# Nanobody variants against FliT

The target was flagellar protein FliT from Idiomarina baltica: MKEALKQLQTLTQHFEQTVAAEDYAAAELALLQLEKHFTQLPDGWQNDDAIKTELLRVQETLTTYRQALQQAKDTAKDDISRLGKSKKGVKAYTK

The starting nanobody, numbered sequentially along the chain like the target, was: EVQLVESGGGVVQPGGSLRLSCVASRIDVSLLIMAWYRQTPGNQRDWLATILWGGATGYADSVKGRFTVSRDNAKNTVYLQMNSLRPEDTALYYCRDILGDYWGQGTLVTVSS

Computed backbone of the complex, before any changes:
Amino acid sequence: MKEALKQLQTLTQHFEQTVAAEDYAAAELALLQLEKHFTQLPDGWQNDDAIKTELLRVQETLTTYRQALQQAKDTAKDDISRLGKSKKGVKAYTK
Amino acid sequence: EVQLVESGGGVVQPGGSLRLSCVASRIDVSLLIMAWYRQTPGNQRDWLATILWGGATGYADSVKGRFTVSRDNAKNTVYLQMNSLRPEDTALYYCRDILGDYWGQGTLVTVSS
């Protein structure tokens, strides 16, 4: 349990850092690493408060991550729309 | 508050199949670690299957190869596909948000001839 918690804490911190840096390719890889580590959690983790606390941190960061991705997507749509209104339509080549 | 509602339980013959549904409300189900449990009278709830945020899954040995957990984010629903059902699978089946510790009301599955 204690070794699994230490590894989970390290992976969680890394995921948080990638999201804060807005490095979404790295964030996606960090999340996959977290899920891969899940098979190393000891039996009974579902009732371990320390493990659940760390997984809650991942869940909160995931919420931030998805909000940031949606904002970036919306900003790109707004920029394309603004350019289209000030000039003839602009091809969606910024994808 | 997360609300979870199970459905799809019923009576089925041995060897049959059922698919249970767990509809979540007030939160995106893809933000939850979701699990299925079952309970027989006089016993504790037994863990069966878990599905993580990214879709990775885990199963109890008793159901591995027969049960499959899956998720449809557009419908905000988690499923439990149960195949090759046995009389021993007769139980009240629950879905659970593990981290929030929320449970559904349960759906009854009866496997009998």

All structures and binding effects described here were computed, and none was measured experimentally.

(1) The first variant combined S30F, L52N and L99A and was about level with the starting design by the score. In CDR1, F30 packed on target R66 but gave up the serine's hydrogen bonds to it. N52 in CDR2 retained only target F38, and the small A99 in CDR3 reached target L55 and L56 but no longer K52 or Q59. New contacts, including a salt bridge from binder D101 to target K52, may have offset these losses. The starting design remained the baseline.

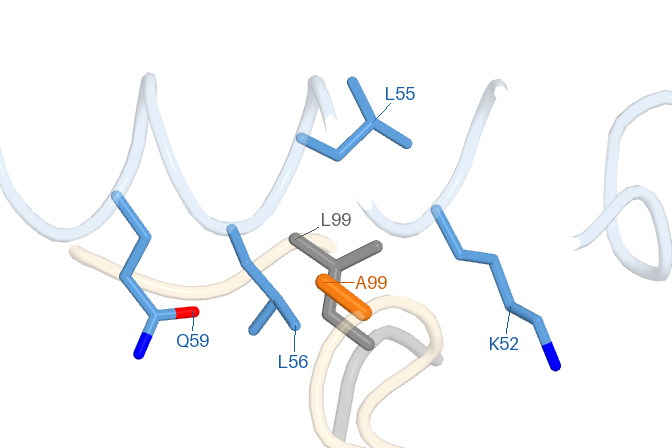
L99A beside target K52, L55, L56 and Q59, with the old side chain gray, the new one orange and target residues blue. Throughout, dashed lines are the polar contacts of just the one model drawn; only those that persist from model to model count as bonds in the text.

(2) With R96M and L99Y in CDR3, predicted binding was weaker. M96 removed a positive charge near target K52 but made no stable contact. Y99 hydrogen-bonded to the backbone of target L56 and E60 while leaving K52 and L55. The pose shifted and binder S30 lost its bonds to target R66, which may have outweighed the gains. Neither change was kept.

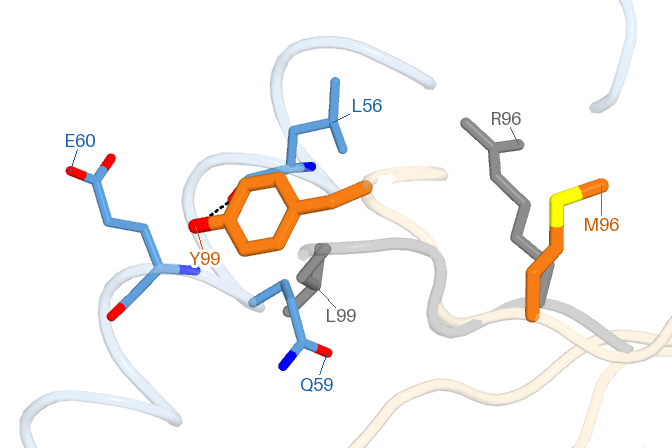
L99Y and R96M with target L56, Q59 and E60, the old binder overlaid on the new pose.

(3) W53T with L99T was far inferior by the score and was discarded. In the baseline, W53 of CDR2 and L99 both lay against target L55 and Q59, with W53 also covering V58 and L62. The variant could not be placed reliably on the target, perhaps because two short, polar threonines left this largely hydrophobic surface uncovered.

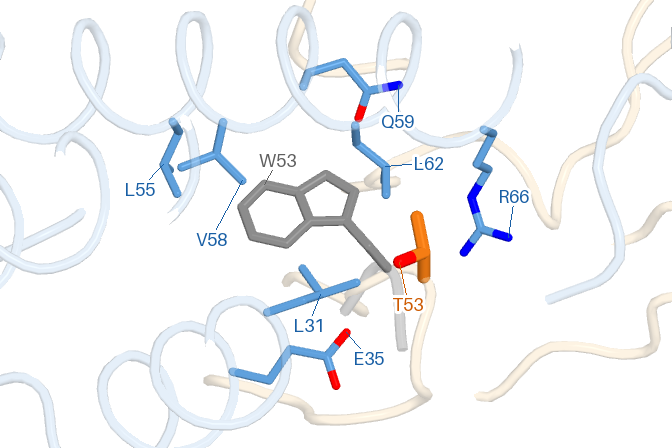
W53T with target L31, E35, L55, V58, Q59, L62 and R66.

(4) Predicted binding was much weaker after L52R and R96S, which were also dropped. L52 had packed against target E35 and F38, and R96 had sat near the like-charged target K52. No dependable binding arrangement emerged, so the contacts could not show which change was responsible.

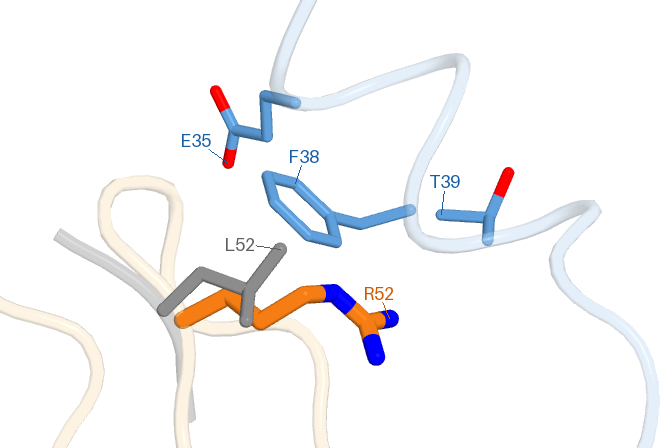
L52R beside target E35, F38 and T39.

(5) A variant carrying L31R, W53F and A56D was far inferior to the baseline by the score. Its position on the target was uncertain, and it was set aside. Binder L31 had touched target L62 and R66, and A56 had touched target E35, so the new arginine and aspartate could each have met a like charge. The smaller ring at position 53 may also have contributed.

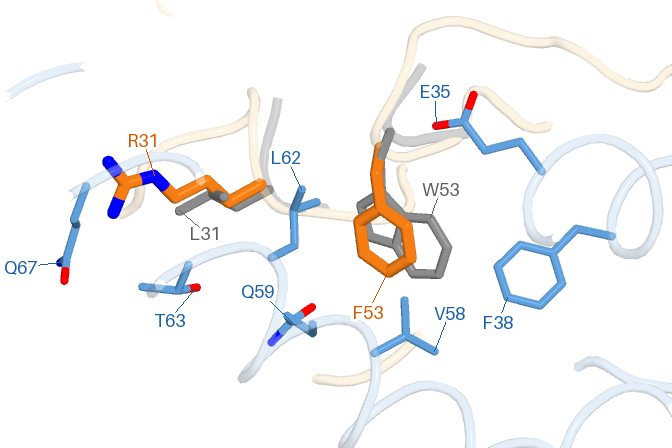
W53F and L31R with target E35, F38, V58, Q59, L62, T63 and Q67.

(6) G54R and A56G, both in CDR2, gave stronger predicted binding. Glycine 54 had offered only a backbone hydrogen bond to target E35. Arginine kept that bond, formed a salt bridge with target E28 and packed along target L31, L32 and E35, a setting suited to its long aliphatic stem and charged tip. G56 exchanged alanine's packing on target E35 for another backbone hydrogen bond to it. The pair became the new baseline, although their separate contributions were not resolved.

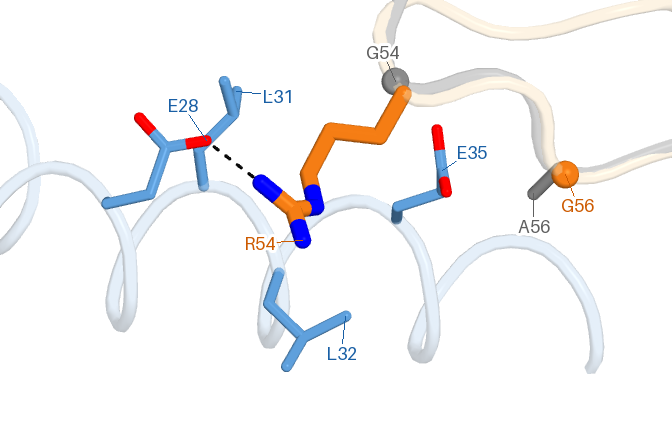
G54R and A56G with target E28, L31, L32 and E35.

(7) The combination of L31F and G55I was much inferior by the score and was not retained. F31 touched target L62 and R66 just as leucine had. I55 added packing on target L32 and a backbone hydrogen bond to E35, which glycine had only grazed. Elsewhere the binder lost contacts with target F38, Q46 and N47, but these differences did not readily explain so large a decline.

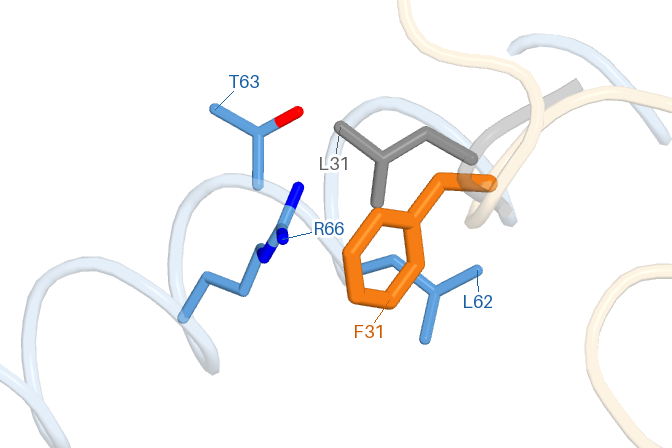
L31F beside target L62, T63 and R66.

(8) W53F together with L99F made predicted binding far weaker, and the baseline stood. W53 had been resting on target L31, F38, V58 and L62, and L99 on target K52, L55, L56 and Q59. Although both replacements were hydrophobic, no convincing complex was obtained, and the cause remained unclear.

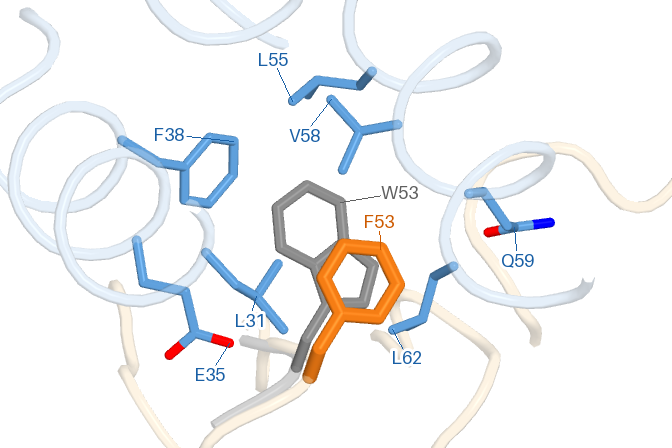
W53F with target L31, E35, F38, L55, V58, Q59 and L62.

(9) R54G and G56D produced a variant far inferior by the score. Returning to glycine at 54 preserved the backbone bond to target E35 but removed the salt bridge to E28 and the packing around it. D56 replaced a hydrogen bond to target E35 with a nearby negative charge. Lost anchoring and repulsion probably both counted, and the changes were rejected.

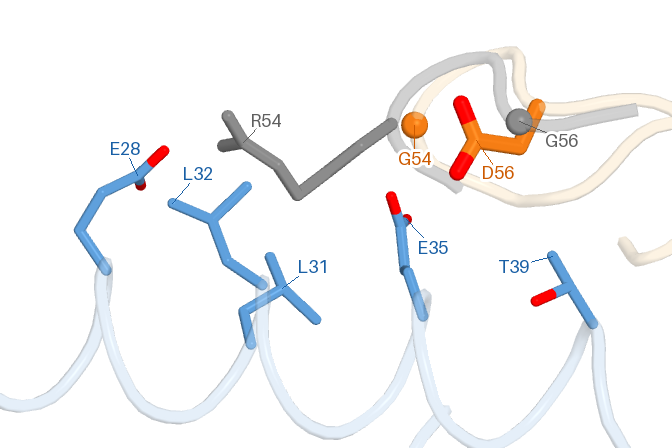
R54G and G56D with target E28, L31, L32, E35 and T39.

(10) For L31S with R54N, predicted binding was much weaker. S31 only brushed target L62 and R66, where leucine had packed. N54 hydrogen-bonded to target E35 but, being short and neutral, did not replace the salt bridge to E28 or the packing on target L31 and L32. The baseline was unchanged.

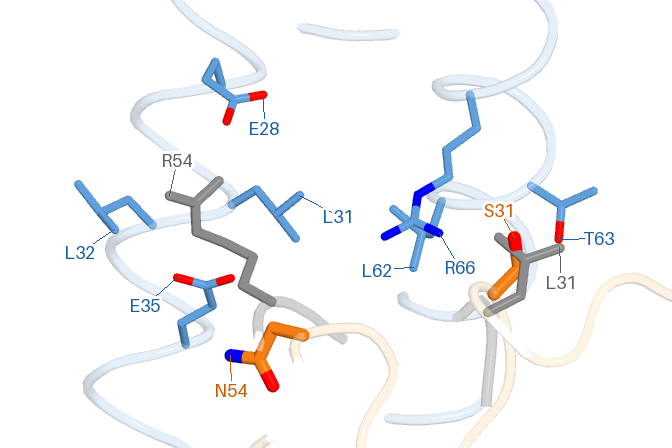
R54N and L31S with target E28, L31, L32, E35, L62, T63 and R66.

(11) By the score, W53L with R96L was far inferior, and neither was carried forward. The changes removed the large ring lying on target F38 and L62 and the arginine that now hydrogen-bonded to target N47. The modelled complex was too uncertain to show what the leucines did instead.

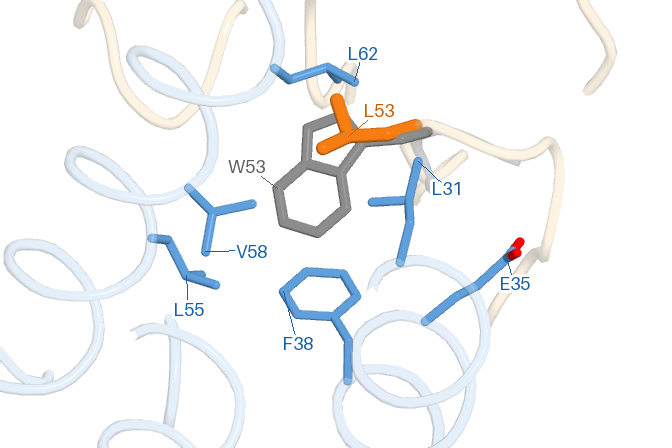
W53L with target L31, E35, F38, L55, V58 and L62.

(12) W53Q, G58N and L99F together were superior by the score. Q53 kept the backbone bond to target E35 and the contact with L62, but covered less than tryptophan. In CDR2, where G58 had made no lasting contact, the amide of N58 hydrogen-bonded to target W45 and the backbone of F38 and L41, while also packing on F38 and W45. F99 touched the same residues as leucine. The pose shifted, bringing binder W47 onto target W45 and binder T50 onto target F38. These added contacts plausibly made the tryptophan at 53 dispensable, and all three changes entered the baseline.

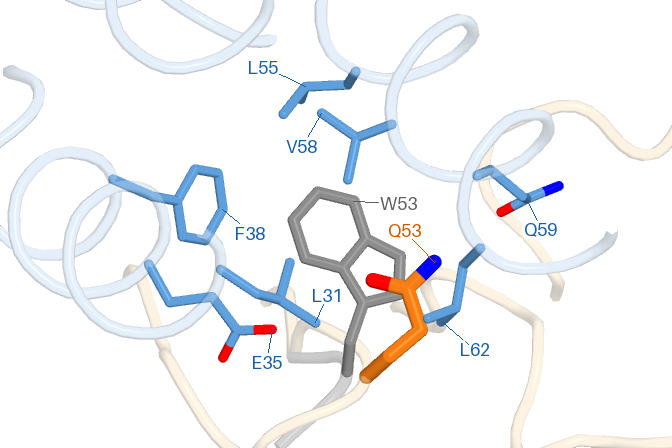
W53Q with target L31, E35, F38, L55, V58, Q59 and L62.

(13) Reverting two positions, with R54G and F99L, left predicted binding far weaker. No trustworthy pose was found. Glycine could not supply the salt bridge to target E28, and leucine offered less surface than phenylalanine to target L55 and L56. Either loss may have mattered, and R54 and F99 stayed.

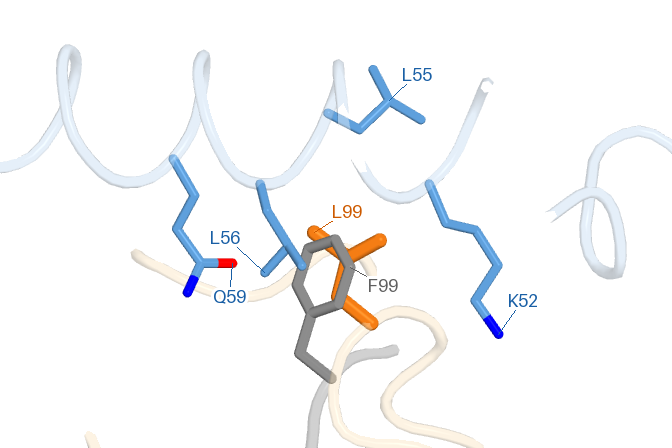
F99L beside target K52, L55, L56 and Q59.

(14) Predicted binding became stronger with L32K and I98F. In CDR1, K32 made only glancing contact with target Q59, as leucine had. In CDR3, I98 had scarcely reached target L55, whereas F98 packed on target W45 and K52, an aromatic ring and a long side chain that both suit a phenyl group. Binder S30 also regained a hydrogen bond to target R66, while contacts from binder L31 to target L62 and F99 to target Q59 lapsed. F98 seemed the likelier source of the gain, but it was not tested alone. Both changes joined the baseline.

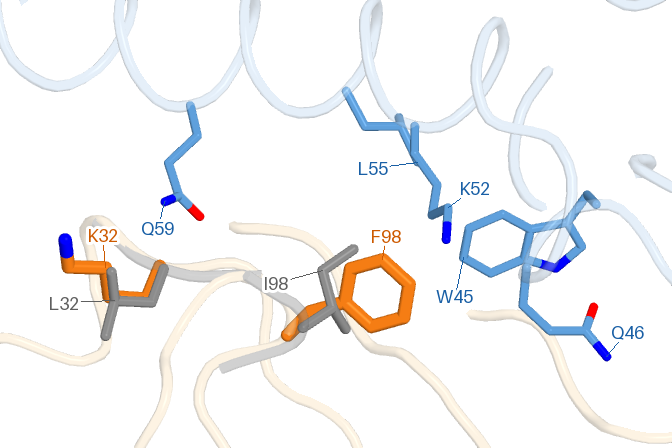
I98F and L32K with target W45, Q46, K52, L55 and Q59.

(15) K32Y with L52V was far inferior by the score. Y32 packed on target R66, and V52 lay on target E28 and L32 instead of E35 and F38. In this displaced pose, binder Q53 and R54 lost their backbone bonds to target E35, and S30 its bond to target R66. Losing these anchors probably accounted for the decline, and the variant was dropped.

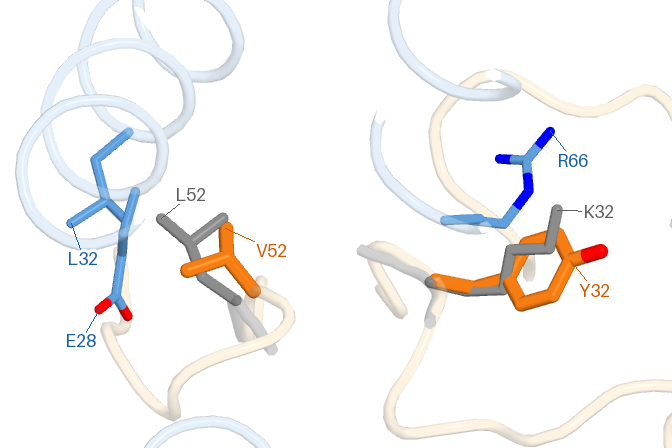
L52V and K32Y with target E28, L32 and R66, the old binder overlaid on the new pose.

(16) L31S and R54N, applied to the current baseline, again gave much weaker predicted binding and were not kept. The nanobody adopted a different pose, in which S31 had no persistent contact and N54 bonded through its backbone to target Q46. This suggested that L31, R54 or both had helped to fix the binder's orientation.

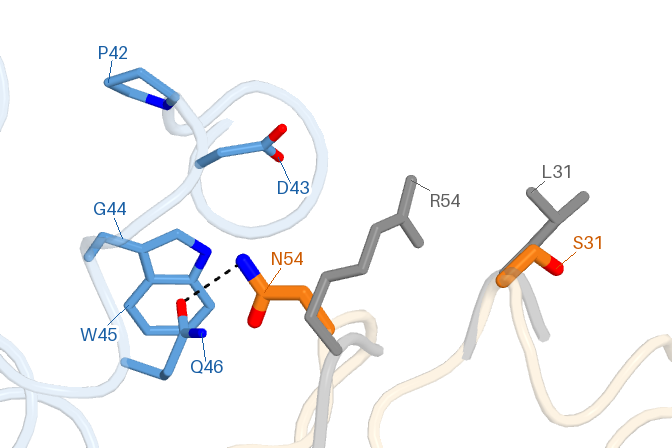
R54N and L31S with target P42, D43, G44, W45 and Q46, the old binder overlaid on the new pose.

(17) D28S with G56R left predicted binding essentially unchanged. S28 in CDR1 gave up aspartate's salt bridge to target R66. R56 packed on target E35 and T39, and binder R54 gained a salt bridge to target E35, but the backbone bonds to E35 from positions 53, 54 and 56 disappeared. Gains and losses apparently balanced, and the baseline was retained.

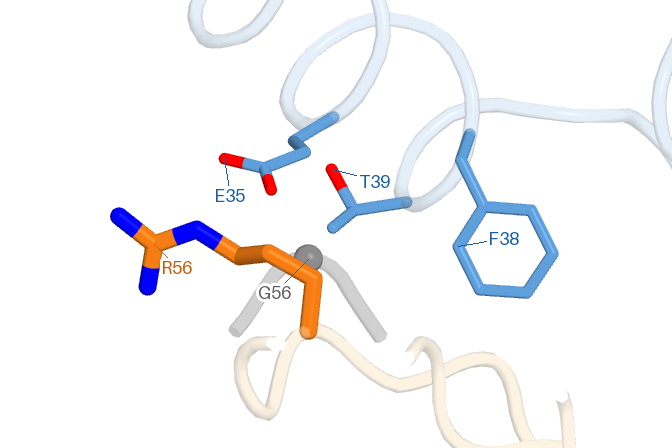
G56R beside target E35, F38 and T39.

The best design was variant 14, which carried L32K, W53Q, G54R, A56G, G58N, I98F and L99F. It was far superior to the start by the score, and its interface was predicted with confidence. Its sequence was: EVQLVESGGGVVQPGGSLRLSCVASRIDVSLKIMAWYRQTPGNQRDWLATILQRGGTNYADSVKGRFTVSRDNAKNTVYLQMNSLRPEDTALYYCRDFFGDYWGQGTLVTVSS

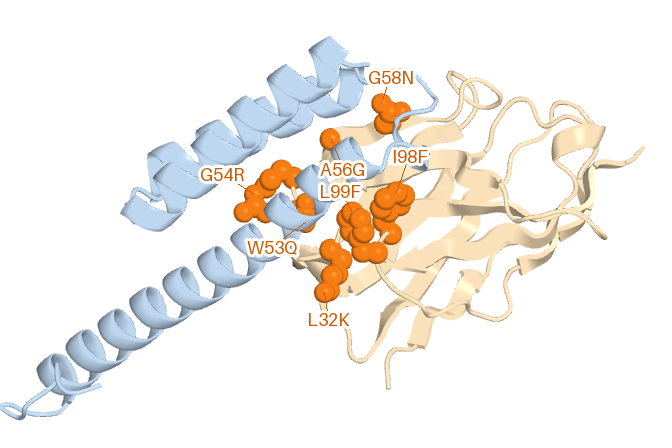
The final complex, with the target pale blue, the binder pale orange and side chains that differ from the start as orange spheres.

The predictions favored a binder anchored through CDR2. A long, positive side chain at 54 paired with target E28 and lay across target L31 and L32, while the backbone of positions 53 to 56, including two glycines, hydrogen-bonded to target E35. Leucine at 52 covered target F38, and an amide at 58 bonded to target W45 and the backbone around F38, supported by binder W47 and T50. In CDR3, aromatic rings at 98 and 99 suited the surface formed by target W45, K52, L55 and L56. In CDR1, an acid at 28, a hydroxyl at 30 and a leucine at 31 met target R66, although variants lacking the first or second held level.

The predictions disfavored shortening R54, placing an acid at 56 beside target E35, and replacing binder L31. Variants replacing R96 also fared poorly, though it had no evident role in the final interface. W53 was given up successfully only alongside N58 and F99. Because every variant combined changes, these preferences were inferred and not isolated for any single position.